A glutamate on an exposed helix sits at the centre of this site on the DUF4177 domain-containing protein from Paenibacillus, placing a negative charge beside a hydrophobic patch and the edge of a β-strand. The binder is a nanobody (VHH) of 123 residues.

Target sequence: MERWEYRTLKFFTKGFFTGGTLDIKEFDNELNAMGSNGWELVSCFDTNQHQGSSKEVICVFKRKK

Starting nanobody: DVQLVESGGGLVQPGGSLRLSCAASGRTSSLYASGWFRQAPGKEREFIGAITLDGRFEYYALSEYGRFTISRDNSKNTLYLQMNSLRPEDTAVYYCAAATGRNVDEEEGYDYWGQGTLVTVSS

Co-folded model of the target and the binder:
């Protein structure tokens, strides 16, 4: 039976009402760093505090034990 | 060339809270991230979480994520671990560590380590 471990990454976007801007290059770099250690991205979601504007993006990763 | 000193450990009752500090000194400008690990008696050292020095990314191990919070005060070069709802299973030596690269979710990615501070959770 395969077993999974999980890790979360929380990313803080820039700006509140000017639209939180995801720094795609830095986000990509962090995803690739996780991937190089065998982590697979499962899901990303935001914790939307205001309509259409997010402060946090949360990514959940899994890796086989 | 980077020194890390933990403080704030001690004895606390189950259900209690404790805040650990890790003061960094030396050539801290080379650091990318800093984080917390712990080692319980008879167990391997395990990752708790980390935060980048610019504060944009936080990493948390799944098992303790609701009870522990990592933060930084960059004006003091100090990393914090807020621990709530403590249980006897949280008894361990807690280590501060710092990394110069992005490999921050495993201990092999950390270049500098503190001496550790003991937290004992017992009635």
């Amino acid at each position: 039976m395969e077993r999974w471990e999980y890790r979360t990454l929380k990313f803080f976007t820039k700006g509140f009402f000017t639209g939180g801007t995801l720094d795609i290059k830095e986000f990509d770099n962090e995803l690739n760093a996780m991937g190089s250690n065998g982590w697979e991205l499962v899901s990303c979601f935001d914790t939307n505090q205001h309509q259409g504007s997010s402060k946090e993006v949360i990514c959940v990763f899994k890796r086989k034990k | 060339d980077v020194q890390l000193v933990e403080s704030g450990g001690g004895l606390v009752q189950p259900g209690g809270s404790l805040r650990l500090s890790c003061a960094a000194s030396g050539r801290t400008s080379s650091l990318y991230a800093s984080g917390w690990f712990r080692q319980a008696p008879g167990k391997e050292r395990e990752f708790i979480g980390a935060i980048t020095l610019d504060g944009r990314f936080e990493y948390y191990a799944l098992s303790e994520y609701g009870r522990f919070t990592i933060s930084r005060d960059n004006s003091k070069n100090t990393l914090y671990l807020q621990m709530n709802s403590l249980r006897p299973e949280d008894t361990a030596v807690y280590y501060c560590a710092a990394a110069t690269g992005r490999n921050v979710d495993e201990e092999e990615g950390y270049d500098y380590w503190g001496q550790g501070t003991l937290v004992t959770v017992s009635s």

All structures and outcomes here come from computation, with no assay behind them. Numbering is sequential along each chain and follows no antibody scheme.

That glutamate is target Glu30, which initially meets binder Tyr32 in CDR1, Phe57 and Tyr59 in CDR2, and Arg102 in CDR3. Alongside, binder Glu58 and Tyr60 pair their backbones with target Lys10 and Thr8. Every change is made in the binder, and each mutant is compared with the parent, the best design so far.

Introducing Arg56→His, Phe57→Asn and Asn103→Thr is predicted to lower binding. In the parent, Arg56 forms a salt bridge with target Glu26, Phe57 lies against target Leu9, Phe11, Glu26 and Glu30, and Asn103 hydrogen-bonds to target Asn37. The mutant cannot be placed reliably on the target. Losing the aromatic ring is a plausible cause, but the three changes cannot be separated.

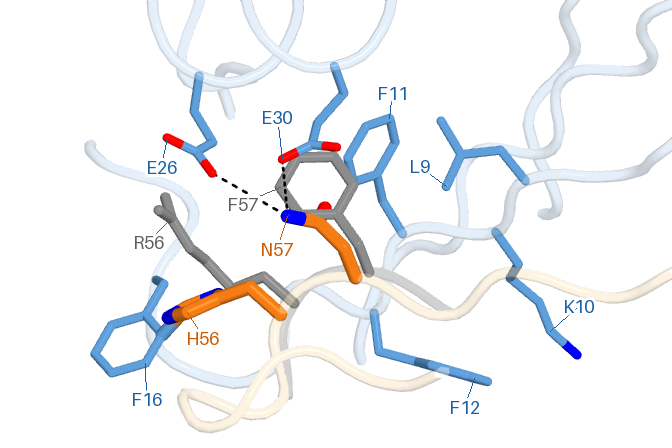
Arg56→His and Phe57→Asn near target Leu9, Phe11 and Glu26, with old side chains gray, new ones orange and target residues blue. Throughout, dashed lines are the polar contacts of just the one model drawn; some don't hold up in repeat predictions, and the text doesn't count them.

Carrying Asp54→Asn, the binder is expected to attach about as firmly. Asp54 in CDR2 has no stable partner, whereas the amide hydrogen-bonds to target Glu26. Binder Arg56 also reaches target Lys14, but binder Arg102 loses its salt bridge to target Glu26, so gains and losses may cancel. The parent stays.

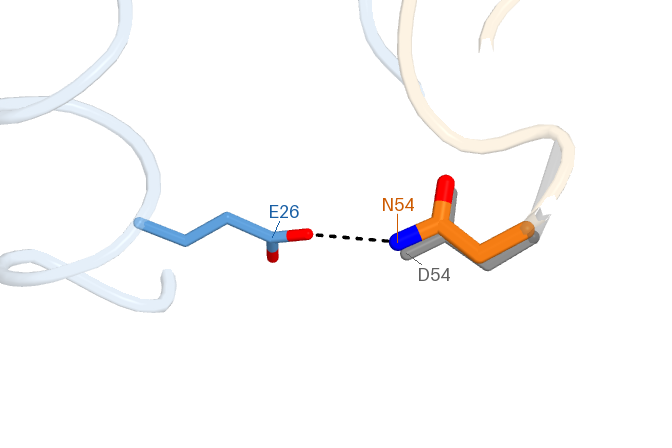
Asp54→Asn beside target Glu26.

In the mutant with Tyr32→His, Leu53→Arg and Tyr110→Met, the modelled hold on the target is stronger. His32 keeps the hydrogen bond to target Glu30 without the tyrosine's packing. Positions 53 in CDR2 and 110 in CDR3 make no lasting contact before or after, and binder Asp105 loses contacts with target Met34, Asn37 and Trp39. The contacts do not explain the gain. This mutant becomes the parent.

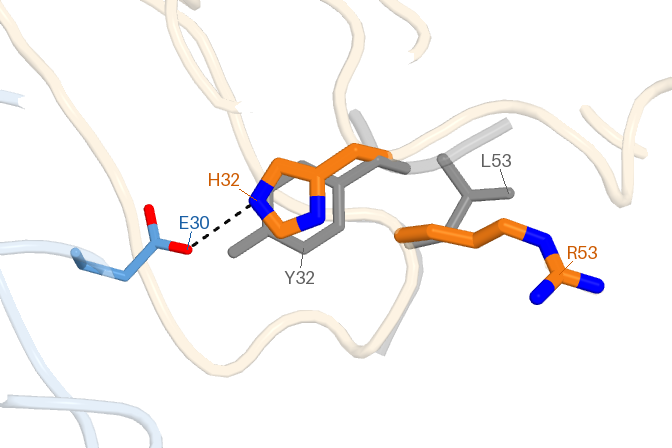
Tyr32→His and Leu53→Arg, shown with target Glu30.

Introducing Asp54→Tyr lowers predicted binding. Neither side chain engages the target steadily, but nearby binder Arg56 gives up a salt bridge with target Asp23 and rests against target Lys14. The cost may therefore be indirect, with the bulky ring disturbing a neighbour.

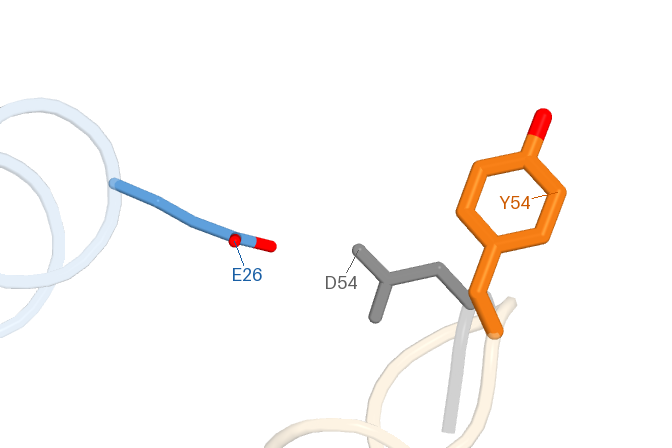
Asp54→Tyr, shown with target Glu26.

Carrying Phe57→Asn, Tyr59→Trp and Arg102→Thr, the binder is predicted to attach far less firmly. The parent's Phe57 covers a patch that now includes target Phe27. Its Tyr59 lies on target Leu9 and Met34 and hydrogen-bonds to target Glu30, with which its Arg102 forms a salt bridge. No dependable binding geometry emerges, perhaps because hydrophobic cover and charge pairing are disrupted together.

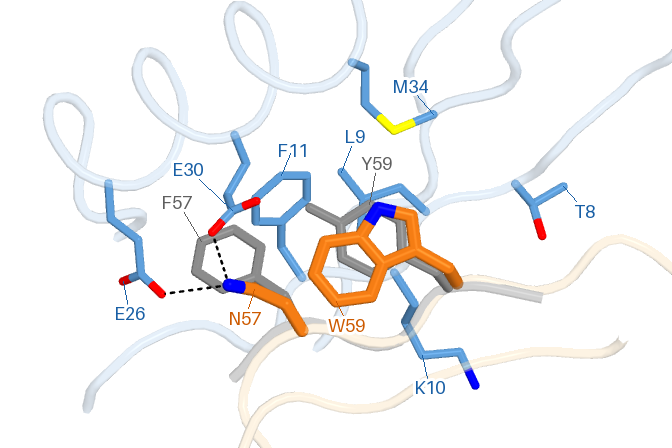
Phe57→Asn and Tyr59→Trp near target Leu9, Phe11, Glu30 and Met34.

In the mutant with Tyr59→His, Asn103→Trp and Asp105→Ile, the computed hold is weaker. His59 preserves the tyrosine's contacts. Trp103 trades the hydrogen bond to target Asn37 for packing along target Asn29, Glu30 and Ala33. Ile105 keeps the backbone hydrogen bond to target Arg7 and touches target Met34, but the salt bridge and packing with that arginine are gone. Among other shifts, binder His32 loses its bond to target Glu30 and binder Arg56 its bridge to target Asp23. The tryptophan may crowd the helix, though no one change can be blamed.

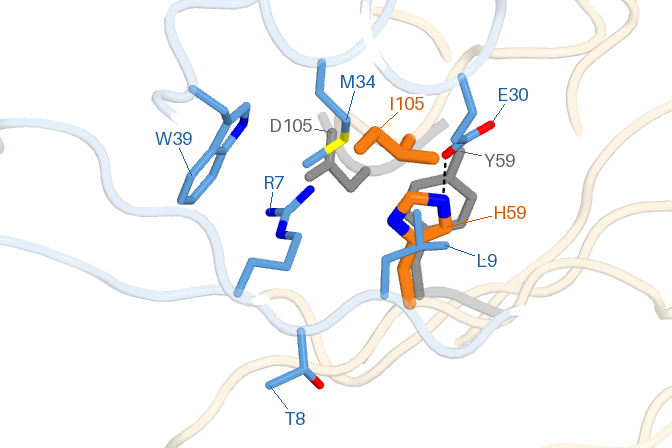
Tyr59→His and Asp105→Ile among target Arg7, Leu9, Glu30, Met34 and Trp39.

Introducing Asn103→Ile is predicted to leave binding about the same. This CDR3 position exchanges its hydrogen bond to target Asn37 for nonpolar contact with target Ala33 and Asn37, while binder Glu106 picks up a hydrogen bond to the latter. The original bond appears replaceable, and the change is not kept.

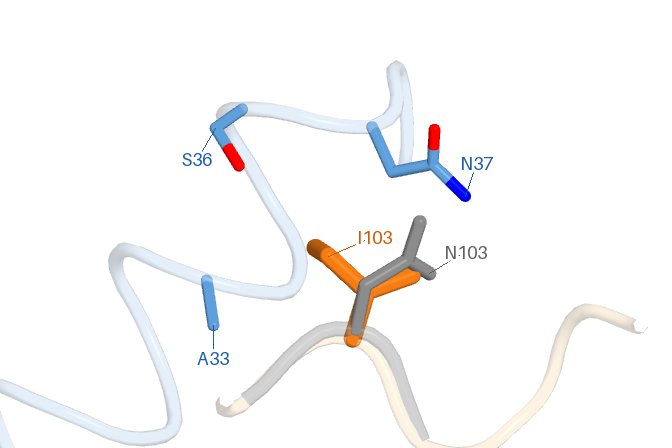
Asn103→Ile beside target Ala33, Ser36 and Asn37.

Carrying Tyr59→His alone, the binder is expected to attach with roughly equal firmness. The smaller ring still touches target Leu9 and hydrogen-bonds to target Glu30, which may be the essentials of this position. Its contact with target Met34 lapses, as does the backbone bond from binder Asp105 to target Arg7. The parent retains tyrosine.

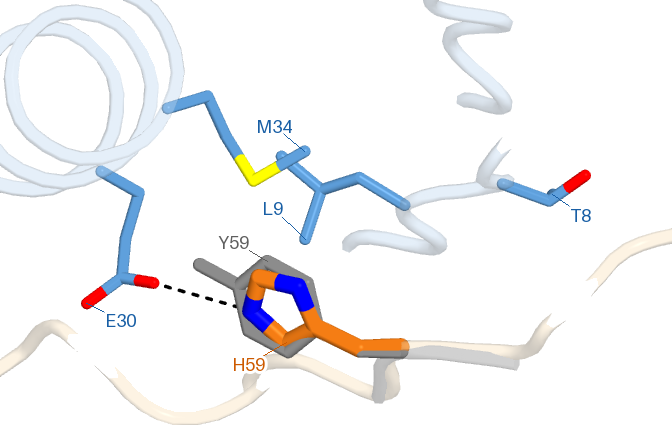
Tyr59→His near target Leu9, Glu30 and Met34.

In the mutant with Gly55→Met, Arg102→Leu and Asn103→His, the predicted hold is weaker. In the parent, Gly55 in CDR2 only grazes target Phe12, Arg102 lies against target Asn29 and pairs with target Glu30, and Asn103 bonds to target Asn37. The mutant's placement is uncertain. Removing a positive charge beside the acidic helix could matter, as could losing a flexible glycine.

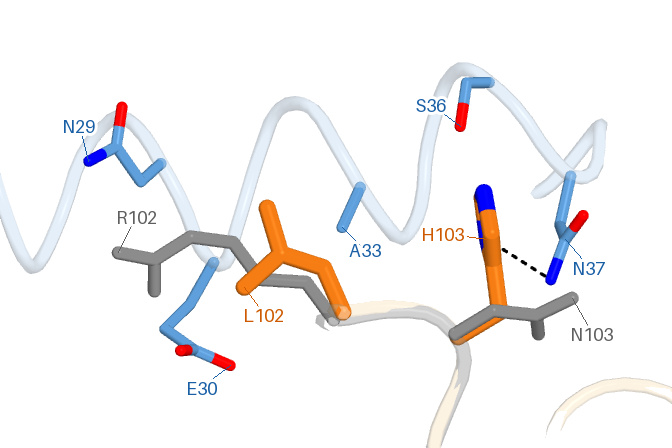
Arg102→Leu and Asn103→His along target Asn29, Glu30, Ala33 and Asn37.

Introducing Phe57→His, Arg102→Val and Glu106→Thr sharply lowers predicted binding. A more polar ring replaces the one covering target Leu9, Phe11 and Phe27, and the two CDR3 changes remove the charges that paired with target Glu30 and Arg63. Any of these could contribute, and the modelled complex is too uncertain to show new contacts.

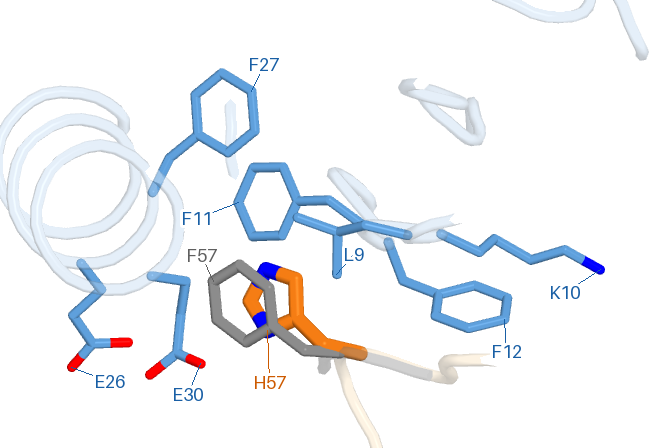
Phe57→His near target Leu9, Phe11 and Phe27, with the mutant overlaid on the parent's pose.

Carrying Phe57→Leu, Tyr59→His and Asn103→Gly, the binder is expected to attach much less firmly. Both rings over target Leu9 give way to smaller side chains, the amide that bonds to target Asn37 disappears, and no convincing docking remains. Since His59 is tolerated alone, suspicion falls on leucine covering too little of the patch, on glycine loosening CDR3, or on the combination.

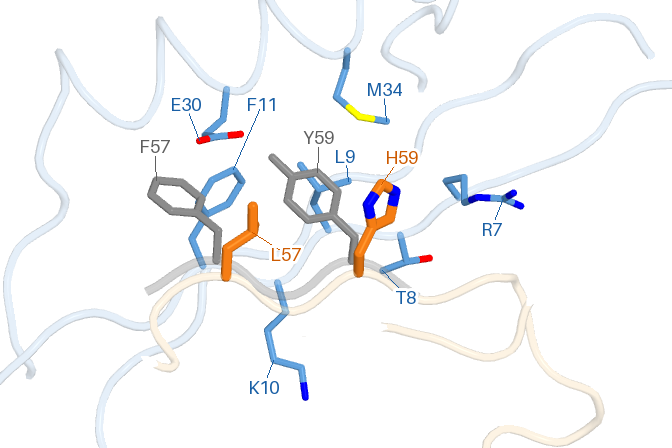
Phe57→Leu and Tyr59→His near target Leu9, Phe11, Glu30 and Met34.

In the mutant with His32→Tyr, Asn103→Arg and Glu106→Asp, the modelled hold is weaker. Tyr32 and Arg103 maintain the hydrogen bonds to target Glu30 and Asn37, respectively. Asp106 bonds to target Asn37 in place of the salt bridge with target Arg63, and binder Asp105 gains contact with target Trp39. The lost bridge may outweigh these additions, though no change is isolated.

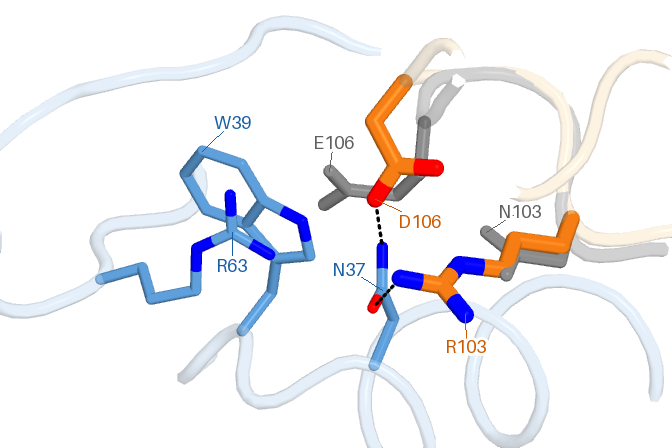
Glu106→Asp and Asn103→Arg near target Asn37, Trp39 and Arg63.

Introducing Phe57→Trp, Glu58→Tyr and Arg102→His is predicted to lower binding greatly. The parent uses these positions to cover the hydrophobic patch, pair with the backbone of target Lys10 while touching target Phe12, and balance target Glu30. The mutant has no trustworthy pose. Tryptophan may be too large for the patch, and a mostly neutral histidine is probably a poor substitute for arginine.

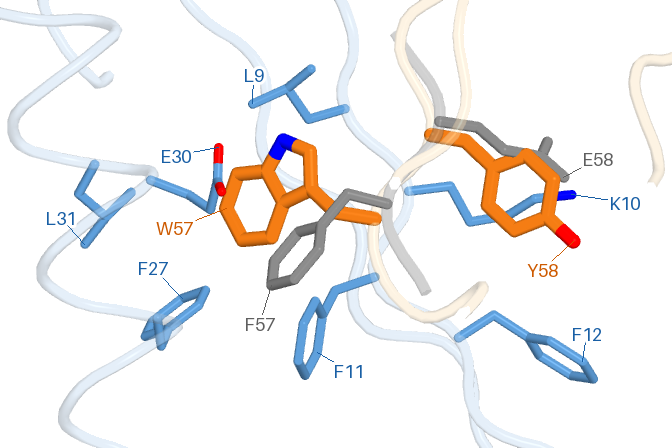
Phe57→Trp and Glu58→Tyr near target Leu9, Lys10, Phe11, Phe12 and Phe27.

Carrying Asp105→Val, the binder is predicted to attach far more firmly. The CDR3 aspartate forms a salt bridge with target Arg7. Valine gives that up, keeps the backbone hydrogen bond and packing there, and adds contact with target Met34 and Trp39. These two residues and the arginine's aliphatic stem probably form a niche that suits a small hydrophobe better than a charge, which is costly to strip of water. Elsewhere, binder Glu58 gains a salt bridge with target Lys10, binder Arg56 and Glu58 lose contacts with target Phe12, and binder Asn103 shifts from bonding to packing with target Asn37. This mutant becomes the parent.

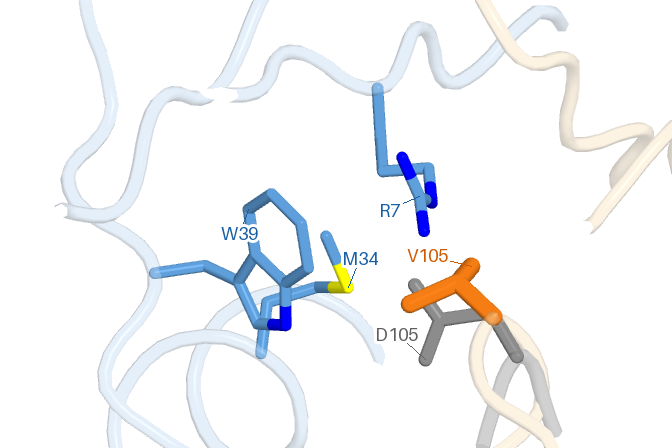
Asp105→Val among target Arg7, Met34 and Trp39.

In the Asp54→Asn mutant of this new parent, the computed hold is essentially unchanged. Asn54 again hydrogen-bonds to target Glu26, where aspartate has no steady contact, and binder Arg56 takes over the salt bridge to that glutamate from binder Arg102. This looks like an even exchange, and the parent stays.

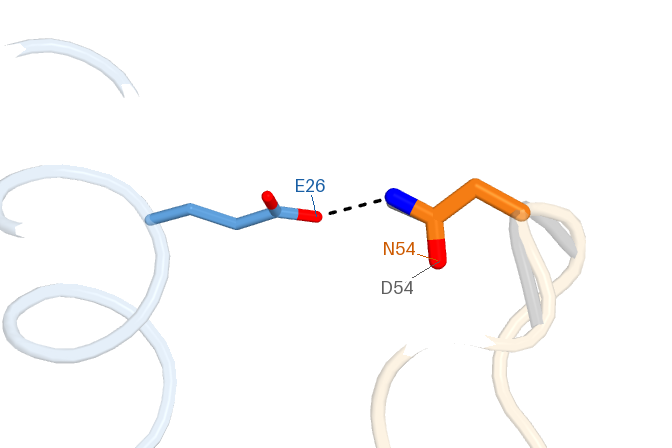
Asp54→Asn next to target Glu26.

Introducing Arg102→Tyr, Val105→Asn and Glu106→Asp is expected to lower binding. Tyr102 lies along the helix but cannot reproduce the arginine's salt bridges with target Glu26 and Glu30. Asn105 keeps valine's contacts while putting a polar amide in the niche, and Asp106 still pairs with target Arg63. Binder Glu58 also loses its bridge to target Lys10, and binder Asp54 sits near the like charge of target Glu26, although binder Arg56 now pairs with that residue. Poorer charge matching and the polar residue at 105 are both plausible causes.

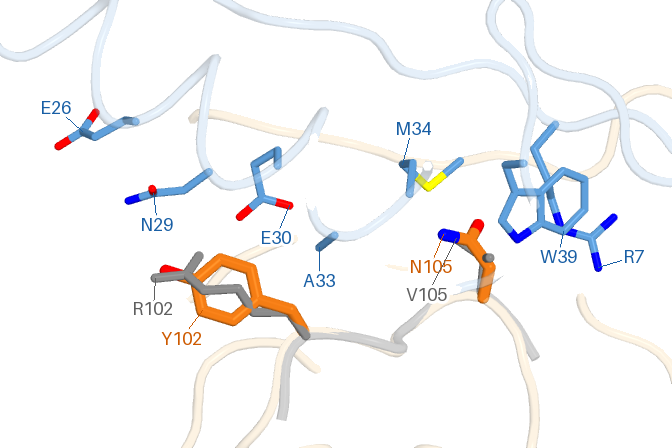
Arg102→Tyr and Val105→Asn near target Arg7, Glu26, Glu30, Met34 and Trp39.

Carrying His32→Tyr, Asp54→Asn and Glu106→Asp, the binder is predicted to attach more firmly. Tyr32 keeps the hydrogen bond to target Glu30, Asp106 keeps the bridge to target Arg63, and Asn54 adds a hydrogen bond to target Glu26. Binder Arg56 replaces Arg102 as that glutamate's charged partner, and Arg102 also leaves target Asn29. Asn54 alone gives much the same contacts without a gain, so the benefit seems to need one or both other changes, for reasons the contacts do not reveal. All three are kept.

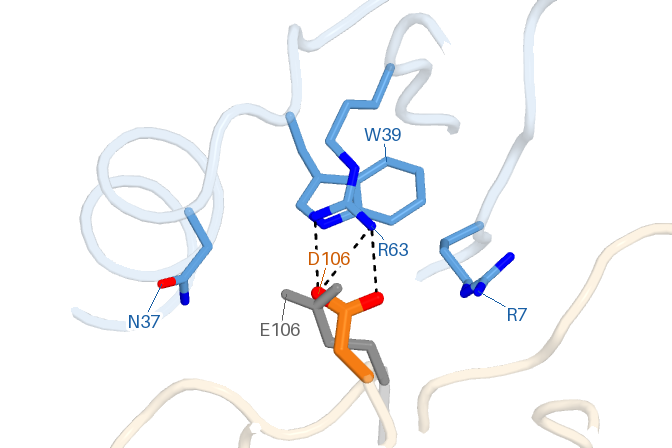
Glu106→Asp near target Arg7, Asn37, Trp39 and Arg63.

This last mutant is the best overall, with predicted binding far stronger than at the start. It carries Leu53→Arg, Asp54→Asn, Asp105→Val, Glu106→Asp and Tyr110→Met, with position 32 back to tyrosine.

Final nanobody: DVQLVESGGGLVQPGGSLRLSCAASGRTSSLYASGWFRQAPGKEREFIGAITRNGRFEYYALSEYGRFTISRDNSKNTLYLQMNSLRPEDTAVYYCAAATGRNVVDEEGMDYWGQGTLVTVSS

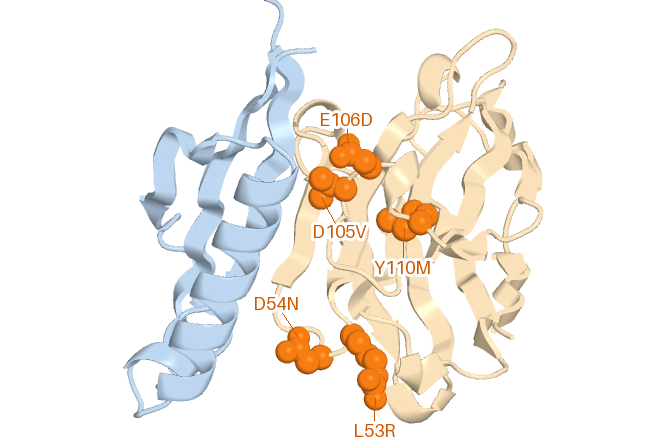
The final complex, with the target pale blue, the binder pale orange and side chains that differ from the start as orange spheres.

The predictions favor a binder that pairs its backbone with the target strand through positions 58 and 60 and covers the adjoining hydrophobic surface. That means phenylalanine at 57 over target Leu9, Phe11 and Phe27, and a hydrogen-bonding ring, tyrosine or histidine, at 59. The clearest single preference is valine over aspartate at 105, against target Arg7, Met34 and Trp39. Isoleucine there appears only in a triple mutant with weaker predicted binding, so the benefit may not extend to every hydrophobe.

Around this core, the predictions favor hydrogen-bond donors and arginines (binder positions 32, 54, 56 and 102) near target Glu26 and Glu30, and an acid at 106 that reaches target Arg63. Position 103 accepts asparagine or isoleucine. They argue against tyrosine at 54 and against replacing binder Phe57 or Arg102: every mutant lacking either fares worse, although neither is ever changed alone.